# A nanobody against a ParA family protein, one mutation at a time

The target is a bacterial ParA family protein, a relative of the ATPases that help partition DNA before cell division. The sequence used may be a single domain of it.

Target sequence: MIIVVLSFKGGVAKTITAIHIAESLSKHRGRRVVLGDGDAIRTALNWYKRGLAANHNVGFTVFDGDEQPPDGFTDLVIDTPGNPNEVELTQLANAADFLIIPTSCSPAAIEATIQTLTQFNELTPDRYRVLLSLVPPRPSRRGERVQQALVQASIPTFTQAIQRRDCYLDAELSGCTVSMLSGKAAAGAAAEWESVGAELWKLTKSFR

The binder is a nanobody, numbered here sequentially along the chain rather than by an antibody scheme.

Starting nanobody: EVQLVESGGGLVQAGGSLRLSCVASGIILEKSFVAWYRQPPGNERDWVATIITKLTGYADSVKGRFTVSRDNAKNTLYLQMNSLEPEDTATYYCWDEDSKIWGQGTLVTVSS

Predicted starting complex, target first:
Amino acid sequence: MIIVVLSFKGGVAKTITAIHIAESLSKHRGRRVVLGDGDAIRTALNWYKRGLAANHNVGFTVFDGDEQPPDGFTDLVIDTPGNPNEVELTQLANAADFLIIPTSCSPAAIEATIQTLTQFNELTPDRYRVLLSLVPPRPSRRGERVQQALVQASIPTFTQAIQRRDCYLDAELSGCTVSMLSGKAAAGAAAEWESVGAELWKLTKSFR
Amino acid sequence: EVQLVESGGGLVQAGGSLRLSCVASGIILEKSFVAWYRQPPGNERDWVATIITKLTGYADSVKGRFTVSRDNAKNTLYLQMNSLEPEDTATYYCWDEDSKIWGQGTLVTVSS
């Protein structure tokens, strides 16, 4: 199946989302996952190369999005350049089996996401999920309040939000995922992606 | 300096309506994460409603009766309260998440 990760604002953890979704899919029996890096600076590809140099096995391969995908994959995750225009959004919506739309709690990120989704009628609720990312840690209630507002507005949203954590910087520098790091923060991050991944797996059953 | 000034509280009979206002200075409400809270007598502050850009969210106890809105030109947050119940009796506050500033509050009393 083809999973497209896209955003309508920068700074929403789009590439982190693509990486951890690809890892989640790769853990299912019989799945051969490839991640296409379409980001302008190739953040995912550079991360993957660092991981190979450090002998990390992340369970999927990353390729340059300008090249043909490797043969023999079951699942393709695409990390898009982000902020698509209307034509690009239509093309991505037609190419994808499912879209994942990370957004942060910032008013600007939420506004960009909602405005585009309400104007773009080609996506039915079964074809995408918004993922709330970079959620501030407790005692902030911002993540909880944004999640409730999205649900009350009938915007298809993952039940699990992704908390902002410094361990993502460590994973990026090391060329690994948070599931490969030790410590309580990394374990919490890994558990969040397991929950998102389980929901995604259920939502995408018809594409397998 | 961030300031939030609530007004529009008062005494109202059950089933009645009231509109609260929160005038902000030192922040731009359109670009802020702001909310209404209420504190019933002798209790903790409870979340009531949030507005983030055009997105609104409500506590279950007020959903369908209360409406939060914003006037960007006046930099003012509103809470329209309909079908008021005695359990809605509380001091109502504005809250700005980023500055962590509360308003002084406005008292709403709903008689049976």
């Amino acid at each position: 199946m083809i999973i497209v990760v896209l955003s309508f604002k920068g700074g929403v953890a789009k590439t982190i989302t693509a990486i951890h979704i690809a890892e989640s899919l790769s853990k299912h029996r019989g799945r051969r996952v490839v991640l296409g890096d379409g980001d302008a600076i190739r953040t995912a590809l550079n991360w993957y190369k660092r991981g190979l140099a450090a002998n990390h096995n992340v369970g999927f391969t990353v390729f340059d999005g300008d090249e043909q995908p490797p043969d023999g994959f079951t699942d393709l995750v695409i990390d898009t350049p982000g902020n698509p225009n209307e034509v690009e959004l239509t093309q991505l919506a037609n190419a994808a089996d499912f879209l994942i739309i990370p957004t942060s709690c910032s008013p600007a990120a939420i506004e960009a996401t909602i405005q585009t989704l309400t104007q773009f009628n080609e996506l039915t609720p079964d074809r995408y999920r918004v993922l709330l990312s970079l959620v501030p840690p407790r005692p902030s209630r911002r993540g909880e309040r944004v999640q409730q507002a999205l649900v009350q507005a009938s915007i298809p949203t993952f039940t699990q939000a992704i908390q902002r954590r410094d361990c993502y910087l460590d994973a990026e520098l090391s060329g690994c995922t948070v599931s490969m790091l030790s410590g309580k923060a990394a374990a919490g991050a890994a558990a969040e992606w397991e929950s998102v991944g389980a929901e995604l797996w259920k939502l995408t059953k018809s594409f397998r | 300096e961030v300031q939030l000034v609530e007004s529009g509280g008062g005494l109202v009979q059950a089933g009645g309506s009231l509109r609260l206002s929160c005038v902000a200075s030192g922040i731009i409400l359109e670009k802020s994460f702001v909310a209404w809270y209420r504190q019933p007598p002798g209790n903790e502050r409870d979340w009531v409603a949030t507005i983030i850009t055009k997105l609104t969210g409500y506590a279950d106890s007020v959903k369908g009766r209360f409406t939060v809105s914003r006037d960007n030109a006046k930099n003012t947050l509103y809470l329209q309260m309909n079908s008021l119940e005695p359990e809605d009796t509380a001091t109502y506050y504005c809250w700005d998440e980023d500055s962590k500033i509360w308003g002084q509050g406005t008292l709403v009393t709903v008689s049976s």

All structures and all effects of mutations here are inferred by computation from modelled interfaces; none is measured.

In the starting model, the nanobody sits across two target helices. One contributes Pro107, Ile110, Glu111 and Ile114; the other runs from Arg142 to Ala153, with basic residues at one end and small or greasy ones towards the other. CDR1 places Phe33 against target Arg142, Arg145 and Val146. In CDR2, Ile52 and Thr53 meet Pro107, Leu55 covers Ala149 and Leu150, and the backbone of Tyr58 hydrogen-bonds to Gln152. Framework Trp47 lies against Arg145 and Gln148, and Lys63 against Gln152. In CDR3, Glu97 hydrogen-bonds to Ser140 and Asp98 forms a salt bridge with Arg142. This is the first reference.

## Step 1: G57M and E97A

Gly57, in CDR2, lightly touches target Ala149 and Gln152. Glu97, in CDR3, hydrogen-bonds to target Ser140. Here Met replaces the first and Ala the second.

The double mutant is much less likely to bind, by the model, so the reference stays. Neither new residue can be assigned contacts, because the model no longer places the nanobody reliably. Added bulk at 57 and lost charge at 97 are both plausible causes, but this pair cannot separate them.

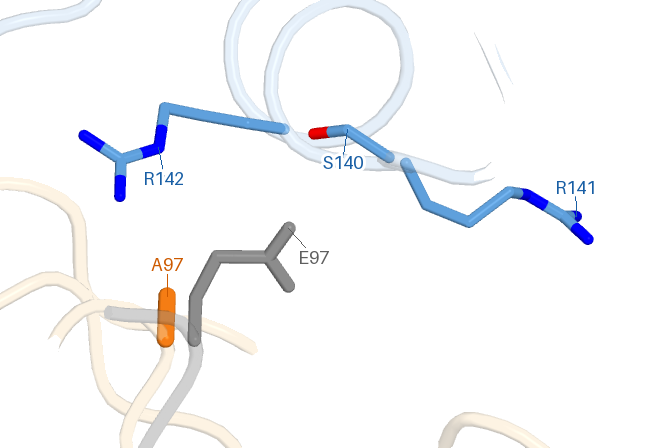
Close-up of E97A laid onto the earlier design's pose, with the old side chain gray, the new one orange and target residues Ser140, Arg141 and Arg142 blue. Here and below, any dashes link polar atoms that lie close in one sampled model; the discussion ignores those that don't recur across predictions.

## Step 2: G57L

This mutation tests position 57 alone, putting Leu where Gly57 lightly touches target Ala149 and Gln152.

It is predicted to weaken binding severely, and the reference is kept. Again the model finds no dependable placement, so there are no new contacts to read. The likely problem is size: glycine has no side chain, and a bulky one may not fit so close to the target helix.

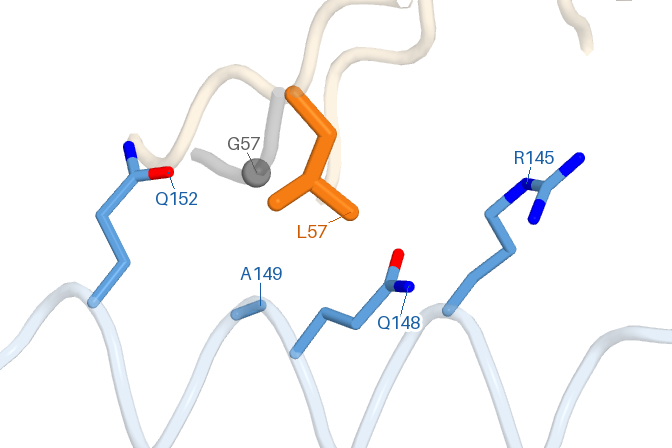
Close-up of G57L, with target residues Arg145, Gln148, Ala149 and Gln152.

## Step 3: F33L

Phe33, in CDR1, lies against target Arg142, Arg145 and Val146. Leu is also hydrophobic, but smaller and not aromatic.

The change is expected to reduce affinity, and Phe33 remains in the reference. Leu33 keeps both arginines but loses Val146. Elsewhere, the nanobody's Tyr37 gains a hydrogen bond to Arg145, and Glu97 one to the backbone of Arg141. Those gains evidently do not compensate in the model; the smaller side chain's reduced coverage is a probable reason.

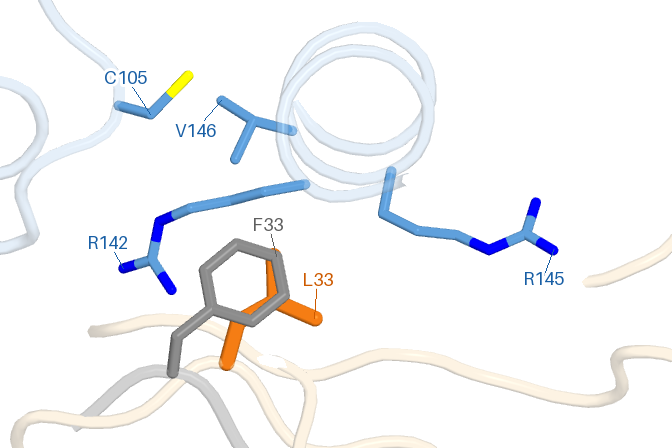
Close-up of F33L, with target residues Cys105, Arg142, Arg145 and Val146.

## Step 4: S32H and K54T

Ser32, in CDR1, just reaches target Pro107. Lys54, in CDR2, has no lasting contact with the target. They become His and Thr.

Together they are predicted to strengthen binding, and both enter the reference. His32 makes no steady contact, while Thr54 lightly touches Ile114. Such sparse contacts do not explain the gain, though swapping a charged lysine for a smaller, neutral residue may suit the neighbouring isoleucine. The share owed to each mutation is unknown.

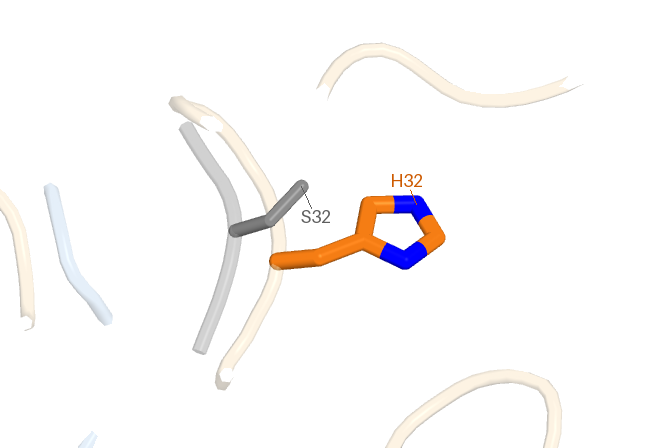
Close-up of S32H, where no target residue is close enough to be drawn.

## Step 5: T53S

Thr53, in CDR2, rests against target Pro107 and Glu111. Ser keeps the hydroxyl but drops a methyl group.

By the model, the nanobody becomes more likely to bind, and Ser53 joins the reference. It retains Glu111 and gives up Pro107, so the contact list alone does not account for the improvement. A smaller polar residue may simply sit more comfortably beside the acidic Glu111.

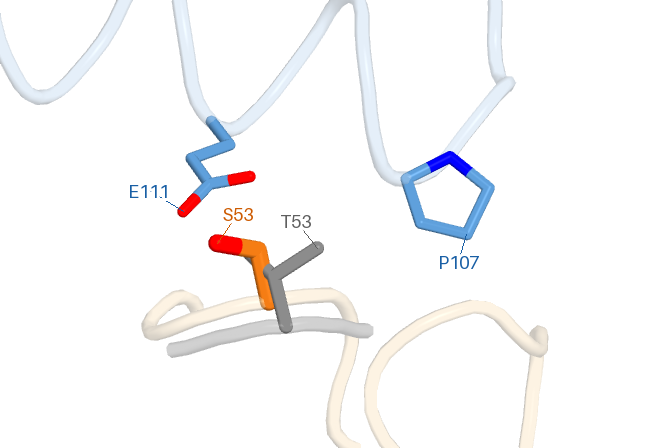
Close-up of T53S, with target residues Pro107 and Glu111.

## Step 6: F33L and E97D

F33L returns, now on the updated reference and paired with a CDR3 mutation. Phe33 still covers target Arg142, Arg145 and Val146; Glu97 hydrogen-bonds to Ser140 and lies against Arg142. Asp preserves the negative charge on a shorter side chain.

The pair is predicted to stabilize the complex, and both mutations are carried forward. Leu33 now touches only Arg142, while Asp97 forms a salt bridge with that same arginine. Leu55 gains Ile114, and Ile52 loses Ile110. The new charge pairing may outweigh the reduced coverage at 33, but E97D was not tested alone.

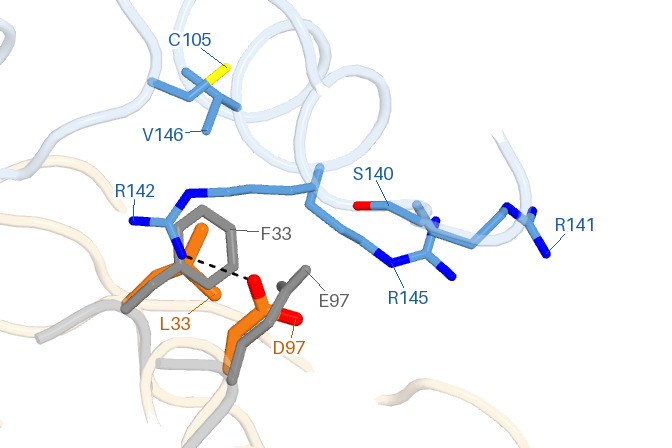
Close-up of F33L and E97D, with target residues Cys105, Ser140, Arg141, Arg142, Arg145 and Val146.

## Step 7: S53Y

Ser53 touches target Glu111. Tyr is far larger and aromatic, with a hydroxyl at its tip.

Binding is predicted to weaken, so Ser53 stays. Yet Tyr53 reaches Glu111 and Ile114 and hydrogen-bonds to Gln115, while the nanobody's Lys31 gains a salt bridge with Glu111. Ile52 trades Pro107 for Ile110. More contacts do not bring a better prediction here; the cost of fitting a bulky ring is one possible reason.

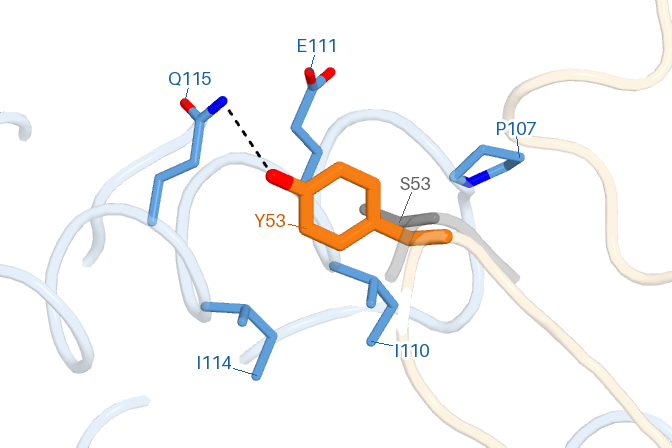
Close-up of S53Y, with target residues Pro107, Ile110, Glu111, Ile114 and Gln115.

## Step 8: T50S

Thr50, at the start of CDR2, grazes target Arg145. Ser removes one methyl group.

This small change is predicted to destabilize the complex strongly, and the reference is unchanged. Ser50 still grazes Arg145. Lys31 gains a salt bridge with Glu111 and Leu33 gains Arg145, while Leu55 loses Ile110. These contacts do not explain so large a drop.

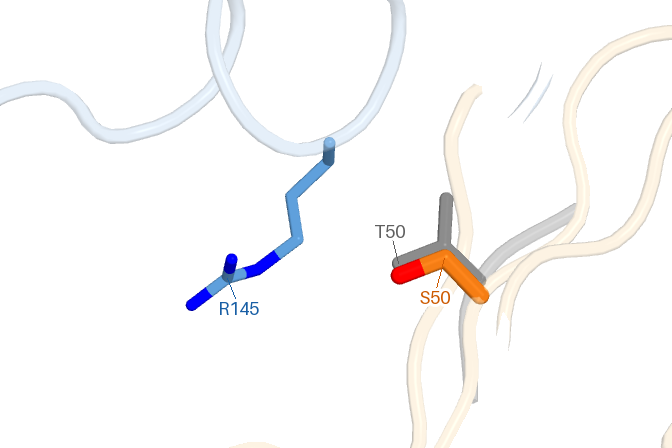
Close-up of T50S, with target residue Arg145.

## Step 9: D97W and D98A

Asp97 and Asp98, neighbours in CDR3, each form a salt bridge with target Arg142. Trp and Ala replace them, removing both negative charges.

The double mutant is far less likely to bind, by the model, and both aspartates remain. No reliable placement emerges, so neither replacement has contacts to describe. Leaving Arg142 without acidic partners is the probable cause, though the two losses cannot be weighed separately.

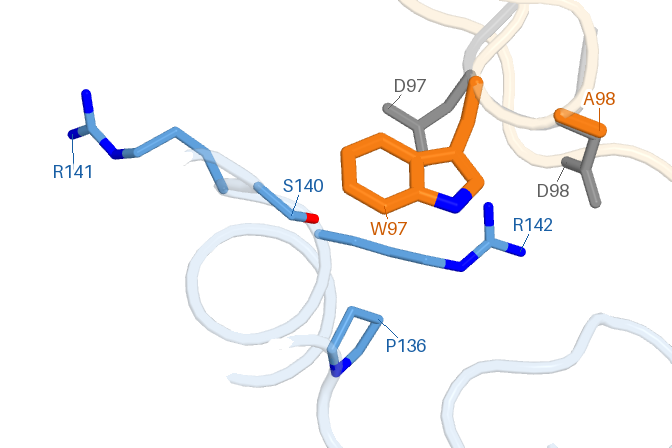
Close-up of D97W and D98A laid onto the earlier design's pose, with target residues Pro136, Ser140, Arg141 and Arg142.

## Step 10: H32V

His32 has only a slight contact with target Pro107. Val is smaller and purely hydrophobic.

Expected affinity is essentially unchanged, and His32 is retained. Val32 touches Pro107 just as lightly; Ile52 gains Val146 while Leu55 loses Ile114. With so little contact before or after, position 32 probably has little direct say in binding.

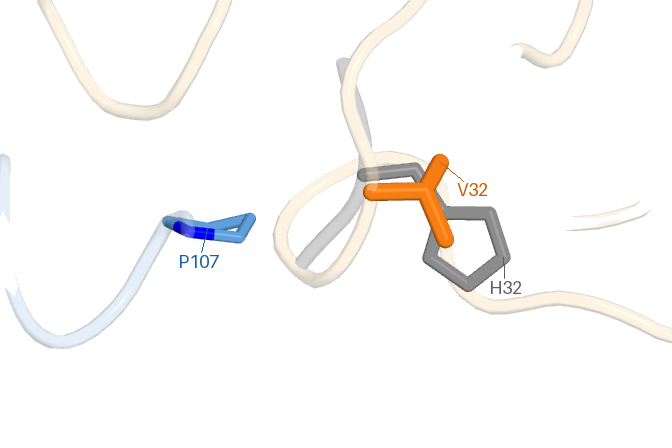
Close-up of H32V, with target residue Pro107.

## Step 11: Y58R

Tyr58, in CDR2, hydrogen-bonds to target Gln152 through its backbone. Arg brings a long, positively charged side chain.

The model sees practically no difference in binding, and Tyr58 stays in the reference. Arg58 keeps the same backbone hydrogen bond. Because the side chain is not what makes it, this tolerance is understandable.

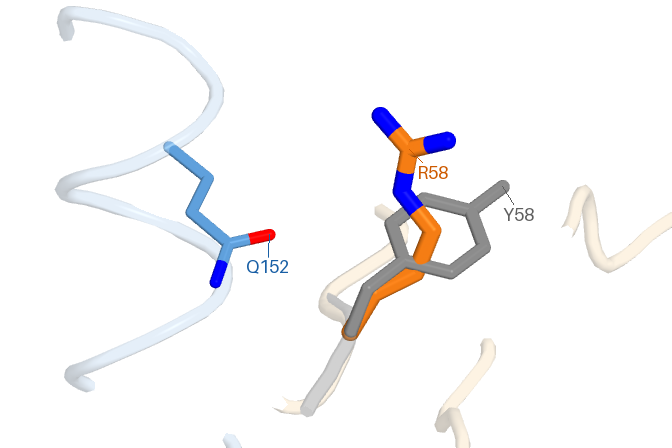
Close-up of Y58R, with target residue Gln152.

## Step 12: L55I and D97N

Leu55, in CDR2, nestles among target Ile110, Ile114, Ala149 and Leu150. Asp97 forms its salt bridge with Arg142. Ile keeps the first hydrophobic but changes its shape; Asn resembles Asp without the charge.

Together they are predicted to weaken binding drastically, and neither is kept. The model gives no trustworthy placement or new contacts. Loss of charge at 97 is a likely contributor; whether L55I also does harm remains open.

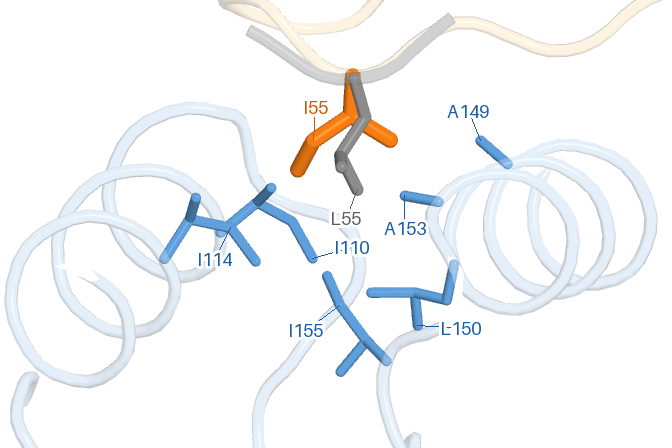
Close-up of L55I laid onto the earlier design's pose, with target residues Ile110, Ile114, Ala149, Leu150, Ala153 and Ile155.

## Step 13: T54L and D98Y

Thr54 lightly touches target Ile114, and Asp98 forms a salt bridge with Arg142. Leu and Tyr take their places.

The pair is expected to reduce affinity greatly, so the reference holds. The nanobody shifts on the target, neither new residue finds a steady contact, and Ser53 loses Glu111. Losing the negative charge at 98 probably matters, but T54L could contribute too.

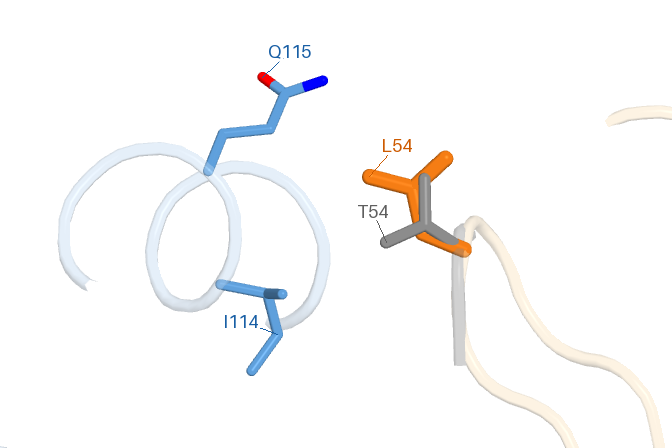
Close-up of T54L, with target residues Ile114 and Gln115.

## Step 14: K31M and L33W

In CDR1, Lys31 grazes target Pro107 and Leu33 lies against Arg142. Met removes a positive charge; Trp adds a large aromatic ring system.

Binding is predicted to be much weaker, and both original residues stay. Met31 still grazes Pro107, while Trp33 covers Cys105, Arg142, Arg145 and Val146 and hydrogen-bonds to the backbone of Cys105. The richer contacts do not explain the loss, nor can it be assigned to either mutation.

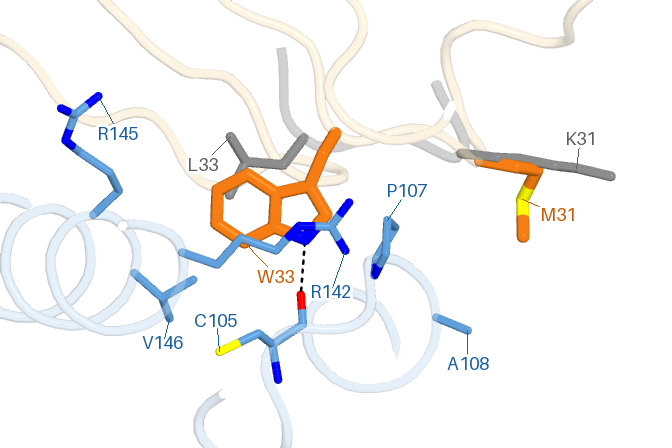
Close-up of L33W and K31M, with target residues Cys105, Pro107, Ala108, Arg142, Arg145 and Val146.

## Step 15: D97Q

Asp97, paired with target Arg142 in a salt bridge, is now changed alone. Gln is polar but neutral, and longer.

The model rates this nanobody far less likely to bind, and Asp97 stays. The placement is again unreliable, leaving no contacts to compare. Since nothing else changed, the loss belongs to this position, most simply because a neutral side chain cannot replace the salt bridge.

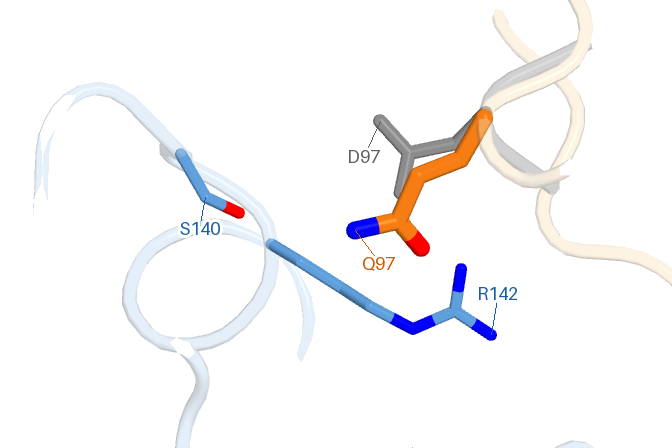
Close-up of D97Q laid onto the earlier design's pose, with target residues Ser140 and Arg142.

## The final design

The best design is the reference set at step 6, carrying S32H, F33L, T53S, K54T and E97D. It is predicted to bind much more strongly than the starting nanobody, and its modelled interface is confident.

Final nanobody: EVQLVESGGGLVQAGGSLRLSCVASGIILEKHLVAWYRQPPGNERDWVATIISTLTGYADSVKGRFTVSRDNAKNTLYLQMNSLEPEDTATYYCWDDDSKIWGQGTLVTVSS

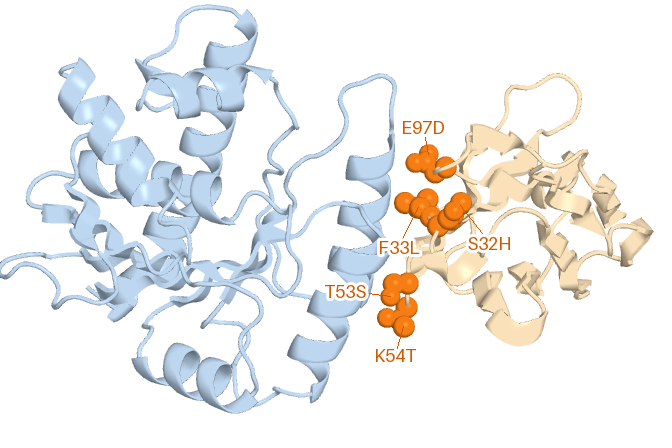
The whole final complex, with the target pale blue, the nanobody pale orange and the side chains that differ from the start shown as orange spheres.

## What this target wants from a binder

The predictions favor acidic residues in CDR3 facing the target's Arg142. At 97, every neutral replacement fares badly, and D97Q does so alone; Asp is the residue in the best design. Asp98 makes the same kind of salt bridge and is worth keeping, though it was only ever changed alongside another residue.

CDR2 supplies the hydrophobic contact. Leu55 fills the greasy patch formed by Ile110, Ile114, Ala149 and Leu150, and Ile52 adds Pro107; whether Ile would serve at 55 is unsettled. Nearby, small residues are favored: Gly at 57, where Leu alone is heavily penalized, and Ser at 53, ahead of both Thr and Tyr. Thr50 is best left alone, even though its contacts do not show why.

Position 33 depends on context. Leu is unfavorable in the starting design, yet part of the best one beside Asp97. Trp failed there only in company with K31M. Positions 32 and 58 look more forgiving, with Val and Arg respectively making little difference.

Above all, avoid neutralizing the acidic CDR3 or crowding Gly57, and do not count contacts as proof of progress: Tyr53 and the Trp33 pair both gain them while predicted binding falls.